# Mutating a nanobody against a Cytophagales response regulator

The starting design is a 116-residue nanobody modelled against a Cytophagales response regulator containing CheY-like receiver, AAA-type ATPase and DNA-binding domains. The target sequence may represent just one domain.

Target: MNSFHSIILVDDDPINNLINRRLITRLNISPIVEEFLEAEKAIEKLRRLDKSLNTLIFLDINMPVMNGWDFLNHYILEFSERNDKIVVLSSSIDFQDRQRASEYKCVFGFIEKPLTPEKIKSIL

Starting nanobody: QLQLVESGGGLVQAGGSMRLSCAASGTYEVNVMGWHRQAPGKQRELVAKISDDLIYYDDSVKGRFTISRDNTKNTVYLQMNSLKVEDTAVYYCAAAAGAGGTKLYWGQGTQVTVSS

The predicted pose of the binder on its target:
């Protein structure tokens, strides 16, 4: 079983964050779950977090200003020495999006929304 | 494929100024560009980055360094003012680019030496 210092939820919809926090808390994967409505705020958190403390990040692709792809590009440029695992969440079954996500070494999974216990357990 | 070529480094006295340039060639889409530096005996650290959605500076350089891009977005610049001895490092251009922004590219590095 993989152990993470914290779980990070990045989604511009606060209802999605609330639902996913409740789901993830029930699975008891980590004592710390943090929600961010903006990709930039999640980046700011990672910048302050000790790089030896790994995180599991659930990242929604469709966000305003800085979308999930923008997040990934900023992540690889700034955090190449971190060992976080990112799970991309998409409402689309677009094969090109799945292929694009799989090319990032930091991307551990691609999950079609909605997030479910079964989908989370399949990537753990 | 993307290639990054840095220029503009060298020796400068403390309090002086220097401008670094980094030209990207090959790929047509560069999503995020930035500068890292590595001082002797230290790990490489982000100095500044620029994209369509944000500009970021490390706290150690805020107010002294300015990152910018030309209109084509193929060249990134780092204007370094009020240089300090602790700014001495090899400066590396970096870019997140390629299909989907999936790849990280590094330049060869350019030495910046600030003498007291």
């Amino acid at each position: 079983m993989n152990s993470f210092h914290s779980i990070i939820l990045v989604d511009d919809d606060p209802i999605n964050n609330l639902i996913n926090r409740r789901l993830i808390t029930r699975l008891n994967i980590s004592p710390i779950v943090e929600e961010f409505l903006e990709a930039e705020k999640a980046i700011e958190k990672l910048r302050r977090l000790d790089k030896s403390l790994n995180t599991l990040i659930f990242l929604d692709i469709n966000m305003p200003v800085m979308n999930g792809w923008d997040f990934l590009n900023h992540y690889i440029l700034e955090f190449s020495e971190r060992n976080d695992k990112i799970v991309v969440l998409s409402s689309s079954i677009d094969f090109q999006d799945r292929q694009r996500a799989s090319e990032y070494k930091c991307v551990f999974g691609f999950i079609e929304k909605p997030l479910t216990p079964e989908k989370i357990k399949s990537i753990l | 494929q993307l290639q990054l070529v840095e220029s503009g480094g060298g020796l400068v006295q403390a309090g002086g100024s220097m401008r670094l340039s980094c030209a990207a060639s090959g790929t047509y889409e560069v999503n995020v560009m930035g500068w890292h530096r590595q001082a002797p005996g230290k790990q490489r650290e982000l100095v500044a980055k620029i994209s369509d959605d944000l500009i970021y500076y490390d706290d150690s350089v805020k107010g002294r360094f300015t990152i910018s891009r030309d209109n084509t977005k193929n060249t990134v610049y780092l204007q370094m003012n009020s240089l300090k001895v602790e700014d001495t490092a090899v400066y590396y251009c970096a870019a997140a680019a390629g299909a989907g922004g999936t790849k990280l590219y590094w330049g060869q590095g350019t030495q910046v030496t600030v003498s007291s």

Numbering is sequential along each chain, not by an antibody scheme. The nanobody sits over the target helix bearing D70, N73, H74, I76, L77 and E78. Its CDR1 meets N73, H74 and L77, its CDR2 gathers around H74 and reaches R47, and its CDR3 extends from I76 to E103 and Y104. Framework residues H36, Q43 and L46 contact target L77, K51 and E78, respectively.

All structures and binding effects here are computed, and none has been tested experimentally. Each variant is compared with its parent, the best design so far.

## A96V

Q: Binder A96, in CDR3, rests against target I76. Is the A96V variant expected to keep, gain or lose binding?

A: It is likely to gain binding, and it becomes the parent. Valine touches target N73 and L77 as well as I76, and binder L104 also settles against L77. The small branched side chain probably fills space that alanine leaves open.

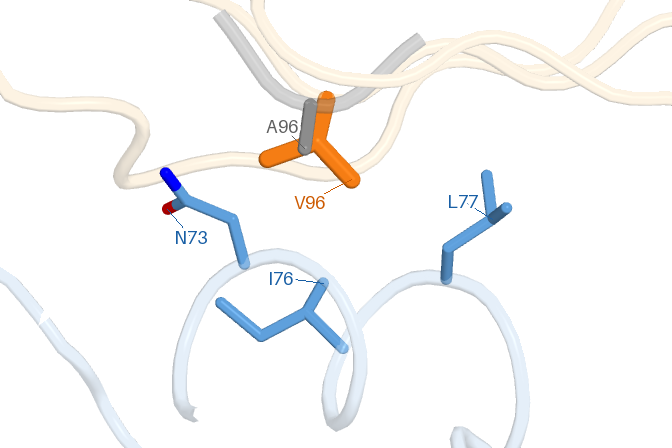
A96V beside target N73, I76 and L77, with the old side chain gray, the new one orange and target residues blue. Each close-up shows one of several predicted models, with close polar atoms joined by dashes; the text goes by what most predictions agree on, which may be fewer bonds.

## Y56R

Q: Binder Y56, in CDR2, lies against target R47. Is complex formation favoured or disfavoured by Y56R?

A: Strongly disfavoured, in the prediction. The arginine still reaches R47, but it puts a positive charge where a neutral aromatic ring was. Repulsion is the likely cost, and the parent keeps its tyrosine.

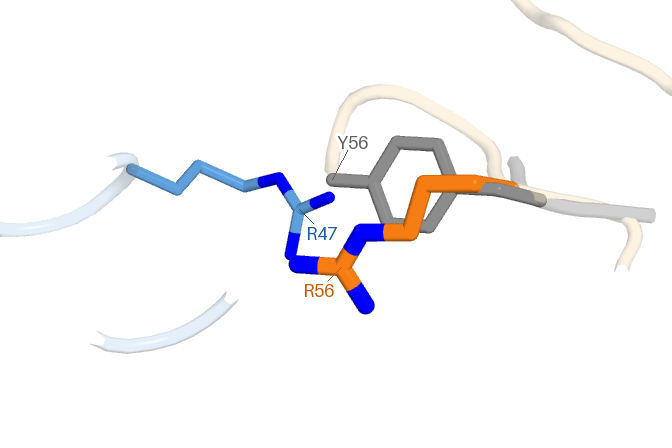
Y56R beside target R47.

## V32T/L54W/Y56F/A94S

Q: Binder V32 contacts target N73, H74 and L77. Binder L54 meets target M66 and H74, Y56 meets target R47, and A94 grazes target L77. Is the effect of V32T/L54W/Y56F/A94S on affinity positive, negative or null?

A: Predicted to be strongly negative. The variant has no reliable placement on the target, so its contacts cannot be read. Added polarity at binder position 32 or bulk at 54 might contribute, but no mutation can be singled out.

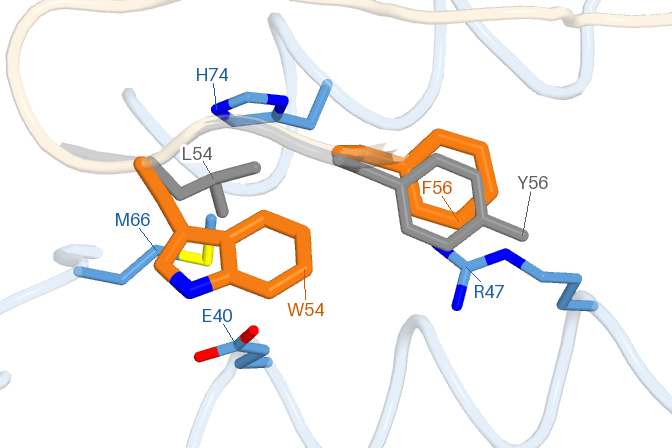
L54W and Y56F laid onto the parent's pose, with target E40, R47, M66 and H74.

## V32L/Y56Q/G101Y/L104N

Q: Binder V32 sits on target N73, H74 and L77, and Y56 on target R47. In CDR3, G101 brushes target N73, I76 and Y104, while L104 touches target I76 and L77. Is V32L/Y56Q/G101Y/L104N affinity-enhancing, affinity-reducing or neutral?

A: Sharply affinity-reducing, as modelled, with no dependable binding arrangement. The variant enlarges two residues and makes two others more polar. Either kind of change could disturb the fit, and the parent stays.

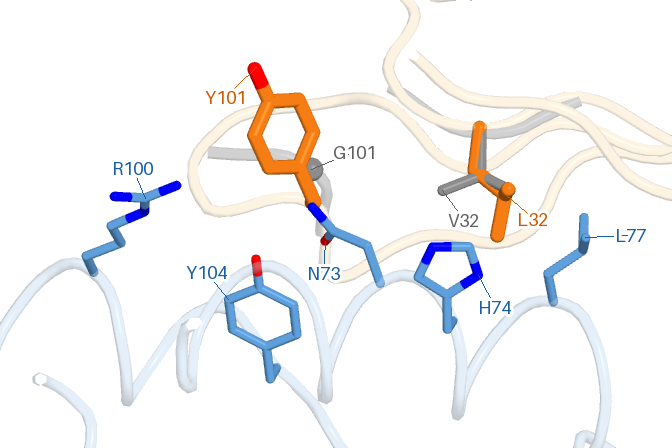
V32L and G101Y laid onto the parent's pose, with target N73, H74, L77, R100 and Y104.

## V32F

Q: Binder V32, in CDR1, nestles among target N73, H74 and L77. Should I prioritize V32F when choosing which binders to make?

A: No, deprioritize it, because predicted binding falls steeply. This mutation alone leaves the nanobody's placement uncertain. A phenyl ring is probably too large for the space that valine occupies against the helix.

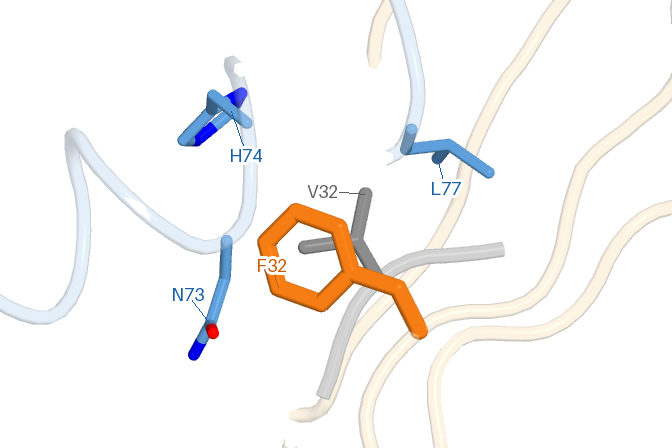
V32F with target N73, H74 and L77.

## S51R

Q: Binder S51, in CDR2, hydrogen-bonds to target H74. Would S51R compromise the binder's hold?

A: Yes, the hold is expected to weaken greatly. Arginine forms a salt bridge with target D70, but the hydrogen bond disappears and binder L54 also loses contact with H74. Binder D53 is no longer close to the like-charged D70, yet the better charge pairing apparently cannot repay the disruption around H74.

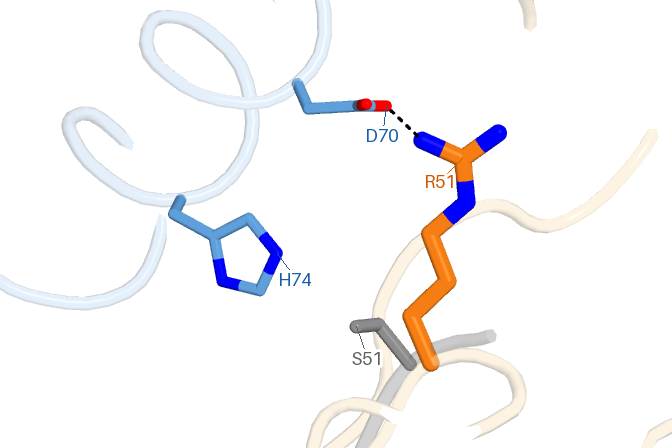
S51R with target D70 and H74.

## L104Y

Q: Binder L104 leans on target I76 and L77. Is the L104Y variant expected to keep, gain or lose binding?

A: It is likely to lose a great deal, and no trustworthy complex emerges. Tyrosine's long, rigid ring and polar tip may fit this aliphatic patch poorly, though there are no contacts to confirm that.

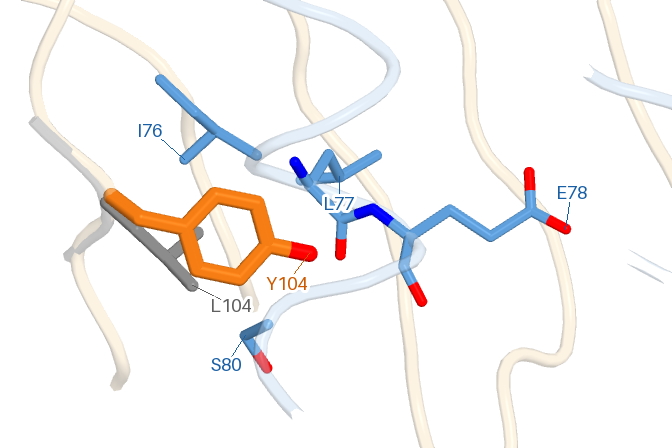
Binder L104Y laid onto the parent's pose, with target I76, L77, E78 and S80.

## D53R

Q: Binder D53, in CDR2, lies near target D70, and both are negatively charged. Is complex formation favoured or disfavoured by D53R?

A: Neither, as predicted binding is about the same. Arginine lies against D70 and makes a salt bridge with it. The cost of desolvating and ordering a long, charged side chain may cancel that attraction. The mutation is not carried forward.

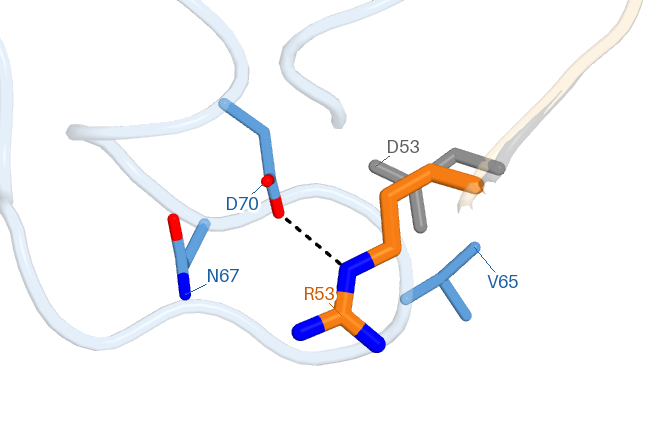
D53R with target V65, N67 and D70.

## N31K

Q: In the parent, CDR1 residue N31 makes only glancing contact with target N73. Is the effect of N31K on affinity positive, negative or null?

A: Predicted to be positive, so N31K joins A96V in the parent. Lysine rests against N73, and binder T102 gains a backbone-to-backbone hydrogen bond with target E103. These gains seem to outweigh placing a positive charge near target R100.

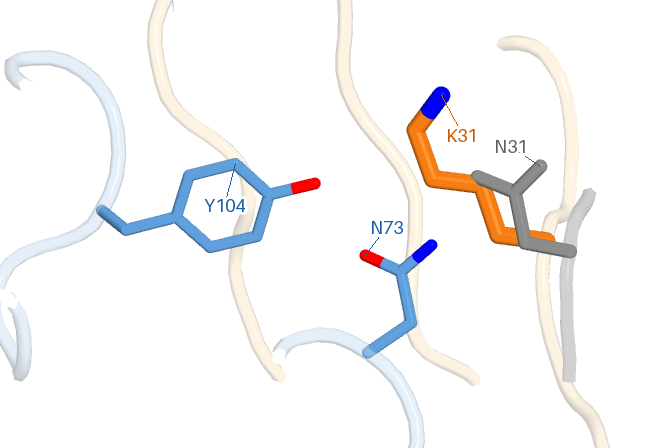
N31K with target N73 and Y104.

## L104I

Q: Binder L104 now contacts target L77. Would you classify L104I as affinity-enhancing, affinity-reducing or neutral?

A: Affinity-reducing, by prediction, so leucine stays. Isoleucine touches both target I76 and L77, and the contacts therefore do not explain the loss. Its branching next to the backbone may suit this position less well.

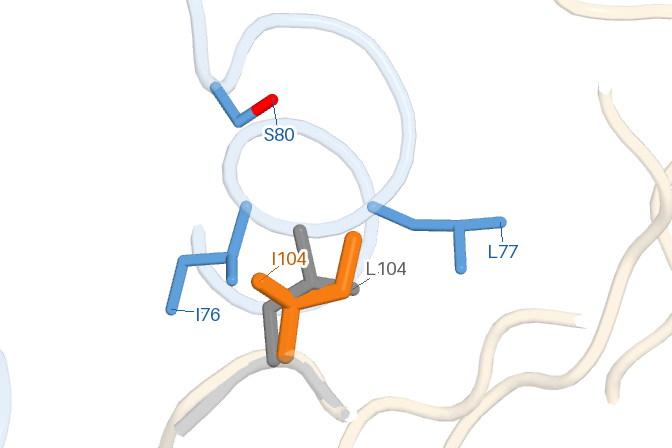
L104I with target I76, L77 and S80.

## V32Q/S51G/D53I/T102R

Q: Binder V32 touches target N73, H74 and L77. Binder S51 and D53 hydrogen-bond to H74, with D53 also against target D70. Binder T102 bonds to the backbone of target E103 and touches target Y104. Should I prioritize V32Q/S51G/D53I/T102R?

A: No, computed binding drops sharply, and the variant cannot be placed with confidence. It removes two side chains that bond to H74 and puts a polar group in valine's place, but the individual effects cannot be separated.

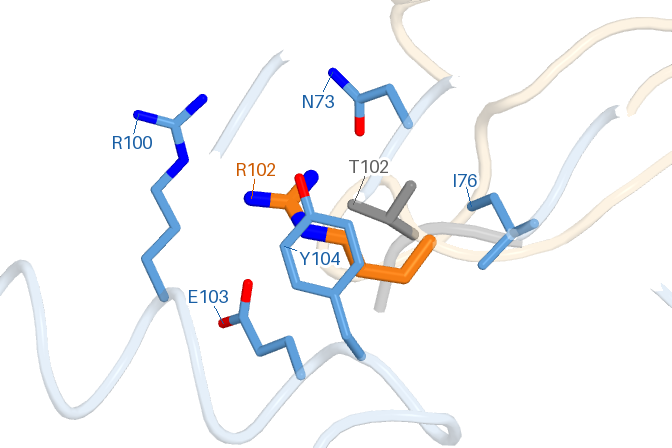
T102R with target N73, I76, R100, E103 and Y104.

## D53G

Q: Binder D53 touches target D70 despite their shared charge, and it hydrogen-bonds to target H74. Would D53G compromise the binder's hold?

A: Yes, the modelled hold weakens. Glycine makes no lasting target contact, and binder L54 loses touch with target M66. Removing the charge apparently does not compensate for the lost contacts, and glycine may also loosen the loop.

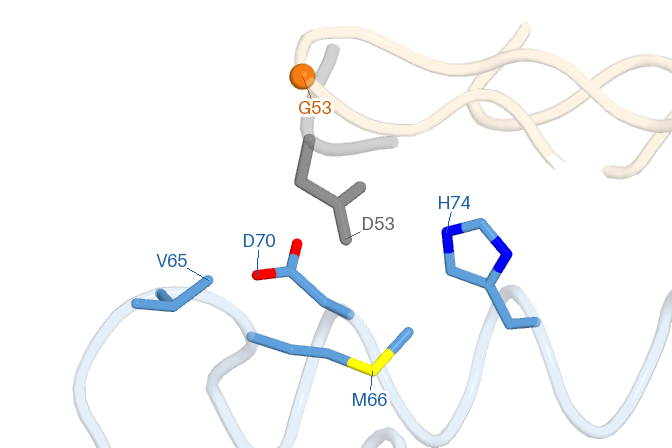
D53G with target V65, M66, D70 and H74.

## D53V

Q: The parent still has D53 against target D70 and bonded to target H74. Is the D53V variant expected to keep, gain or lose binding?

A: It is likely to gain binding, and D53V is carried forward. Valine keeps contact with D70 without the repulsion, and binder S51 now presses against H74. The aspartate's hydrogen bond is lost, as is binder L54's contact with target M66. Taken with the arginine and glycine results, this suggests that compact, uncharged packing serves better here than a salt bridge.

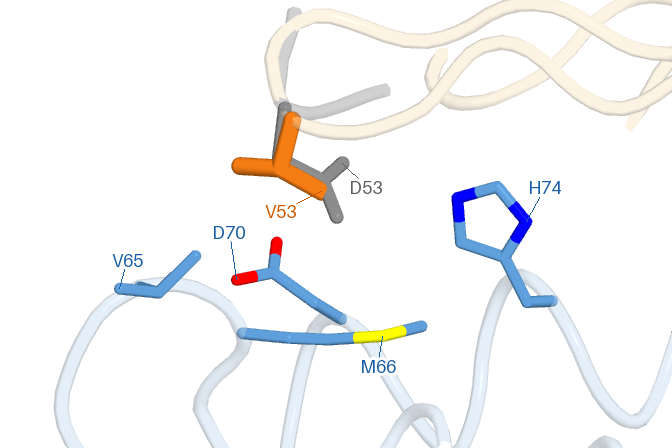
D53V with target V65, M66, D70 and H74.

## V96M

Q: Binder V96 fits against target N73, I76 and L77. Is complex formation favoured or disfavoured by V96M?

A: Predicted to be strongly disfavoured. Methionine keeps N73 and I76 but trades L77 for target Y104. Binder T102 now leans on target E103 but loses its backbone hydrogen bond there. The longer side chain probably shifts CDR3 out of position.

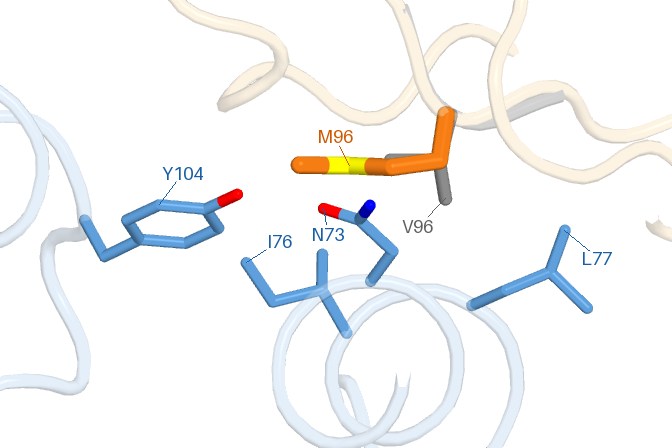
V96M with target N73, I76, L77 and Y104.

## E29D/G98F/G101R/T102W

Q: Binder E29 and G98 have no consistent target contact, and G101 only skims target E103. Binder T102 shares a backbone hydrogen bond with E103 and touches target Y104. Is the effect of E29D/G98F/G101R/T102W on affinity positive, negative or null?

A: Positive, as computed, and this variant becomes the parent. Binder F98, R101 and W102 all lie against target E103. W102 keeps the backbone bond and both touches and hydrogen-bonds to target Y104. Binder D29 makes no steady contact, and K31 is no longer near target R100. Broader CDR3 coverage plausibly explains the gain, but the credit belongs to the set.

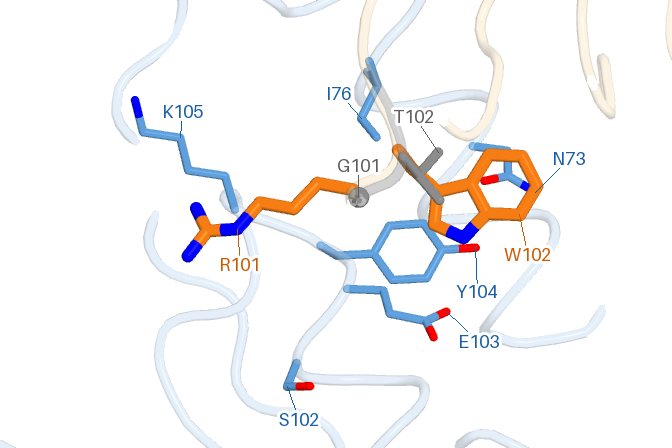
T102W and G101R with target N73, I76, S102, E103, Y104 and K105.

## L54Y/V96L/F98L/R101K

Q: Binder L54 meets target E40 and H74, V96 meets target N73, I76 and L77, and F98 and R101 meet target E103. Is L54Y/V96L/F98L/R101K affinity-enhancing, affinity-reducing or neutral?

A: It is expected to be strongly affinity-reducing, and its position on the target is unresolved. Crowding at binder position 96 would agree with V96M, but any of the four mutations could contribute. None is kept.

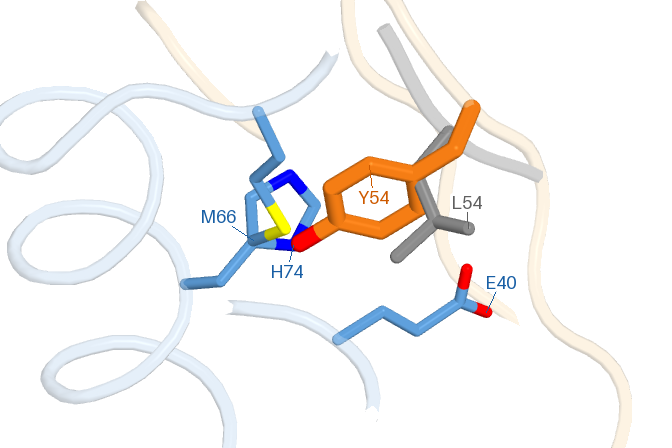
L54Y laid onto the parent's pose, with target E40, M66 and H74.

## What this target wants from a binder

The best design overall carries E29D/N31K/D53V/A96V/G98F/G101R/T102W. It ranks far above the start in predicted binding, and its interface is modelled with confidence.

Final nanobody: QLQLVESGGGLVQAGGSMRLSCAASGTYDVKVMGWHRQAPGKQRELVAKISDVLIYYDDSVKGRFTISRDNTKNTVYLQMNSLKVEDTAVYYCAAVAFAGRWKLYWGQGTQVTVSS

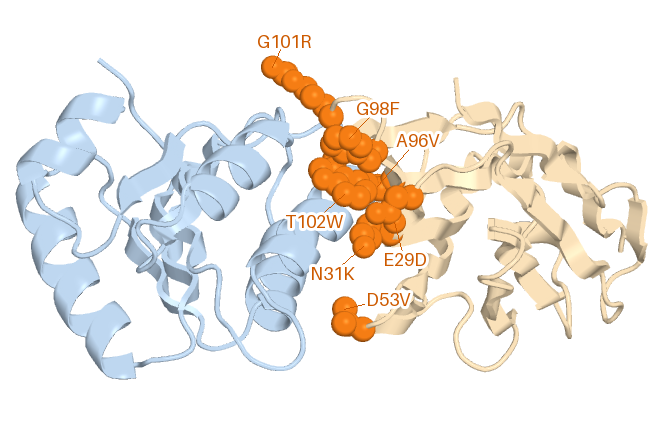
The final complex, with the target pale blue, the binder pale orange and side chains that differ from the start as orange spheres.

The predictions favour close hydrophobic packing on the target helix. Valines at binder positions 32 and 96 both cover target N73 and L77, and leucine is preferred at binder position 104. Lysine at 31 adds contact with N73.

In CDR2, they favour serine at 51 bonded to target H74, a compact uncharged residue at 53 against target D70, and tyrosine over arginine at 56 beside target R47. Binder H36, Q43, L46 and K49 retain their contacts but are never varied, and L54 is changed only in combinations. Near target E103 and Y104, larger side chains fit: binder F98, R101 and W102 are favoured as a group, with the backbone hydrogen bond at 102 intact.

The predictions argue against bulky or long side chains at binder positions 32, 51 and 96, glycine at 53, positive charge at 56, and tyrosine or isoleucine at 104. They also give no advantage to either salt bridge tried with target D70, suggesting that shape fit deserves priority on this part of the helix.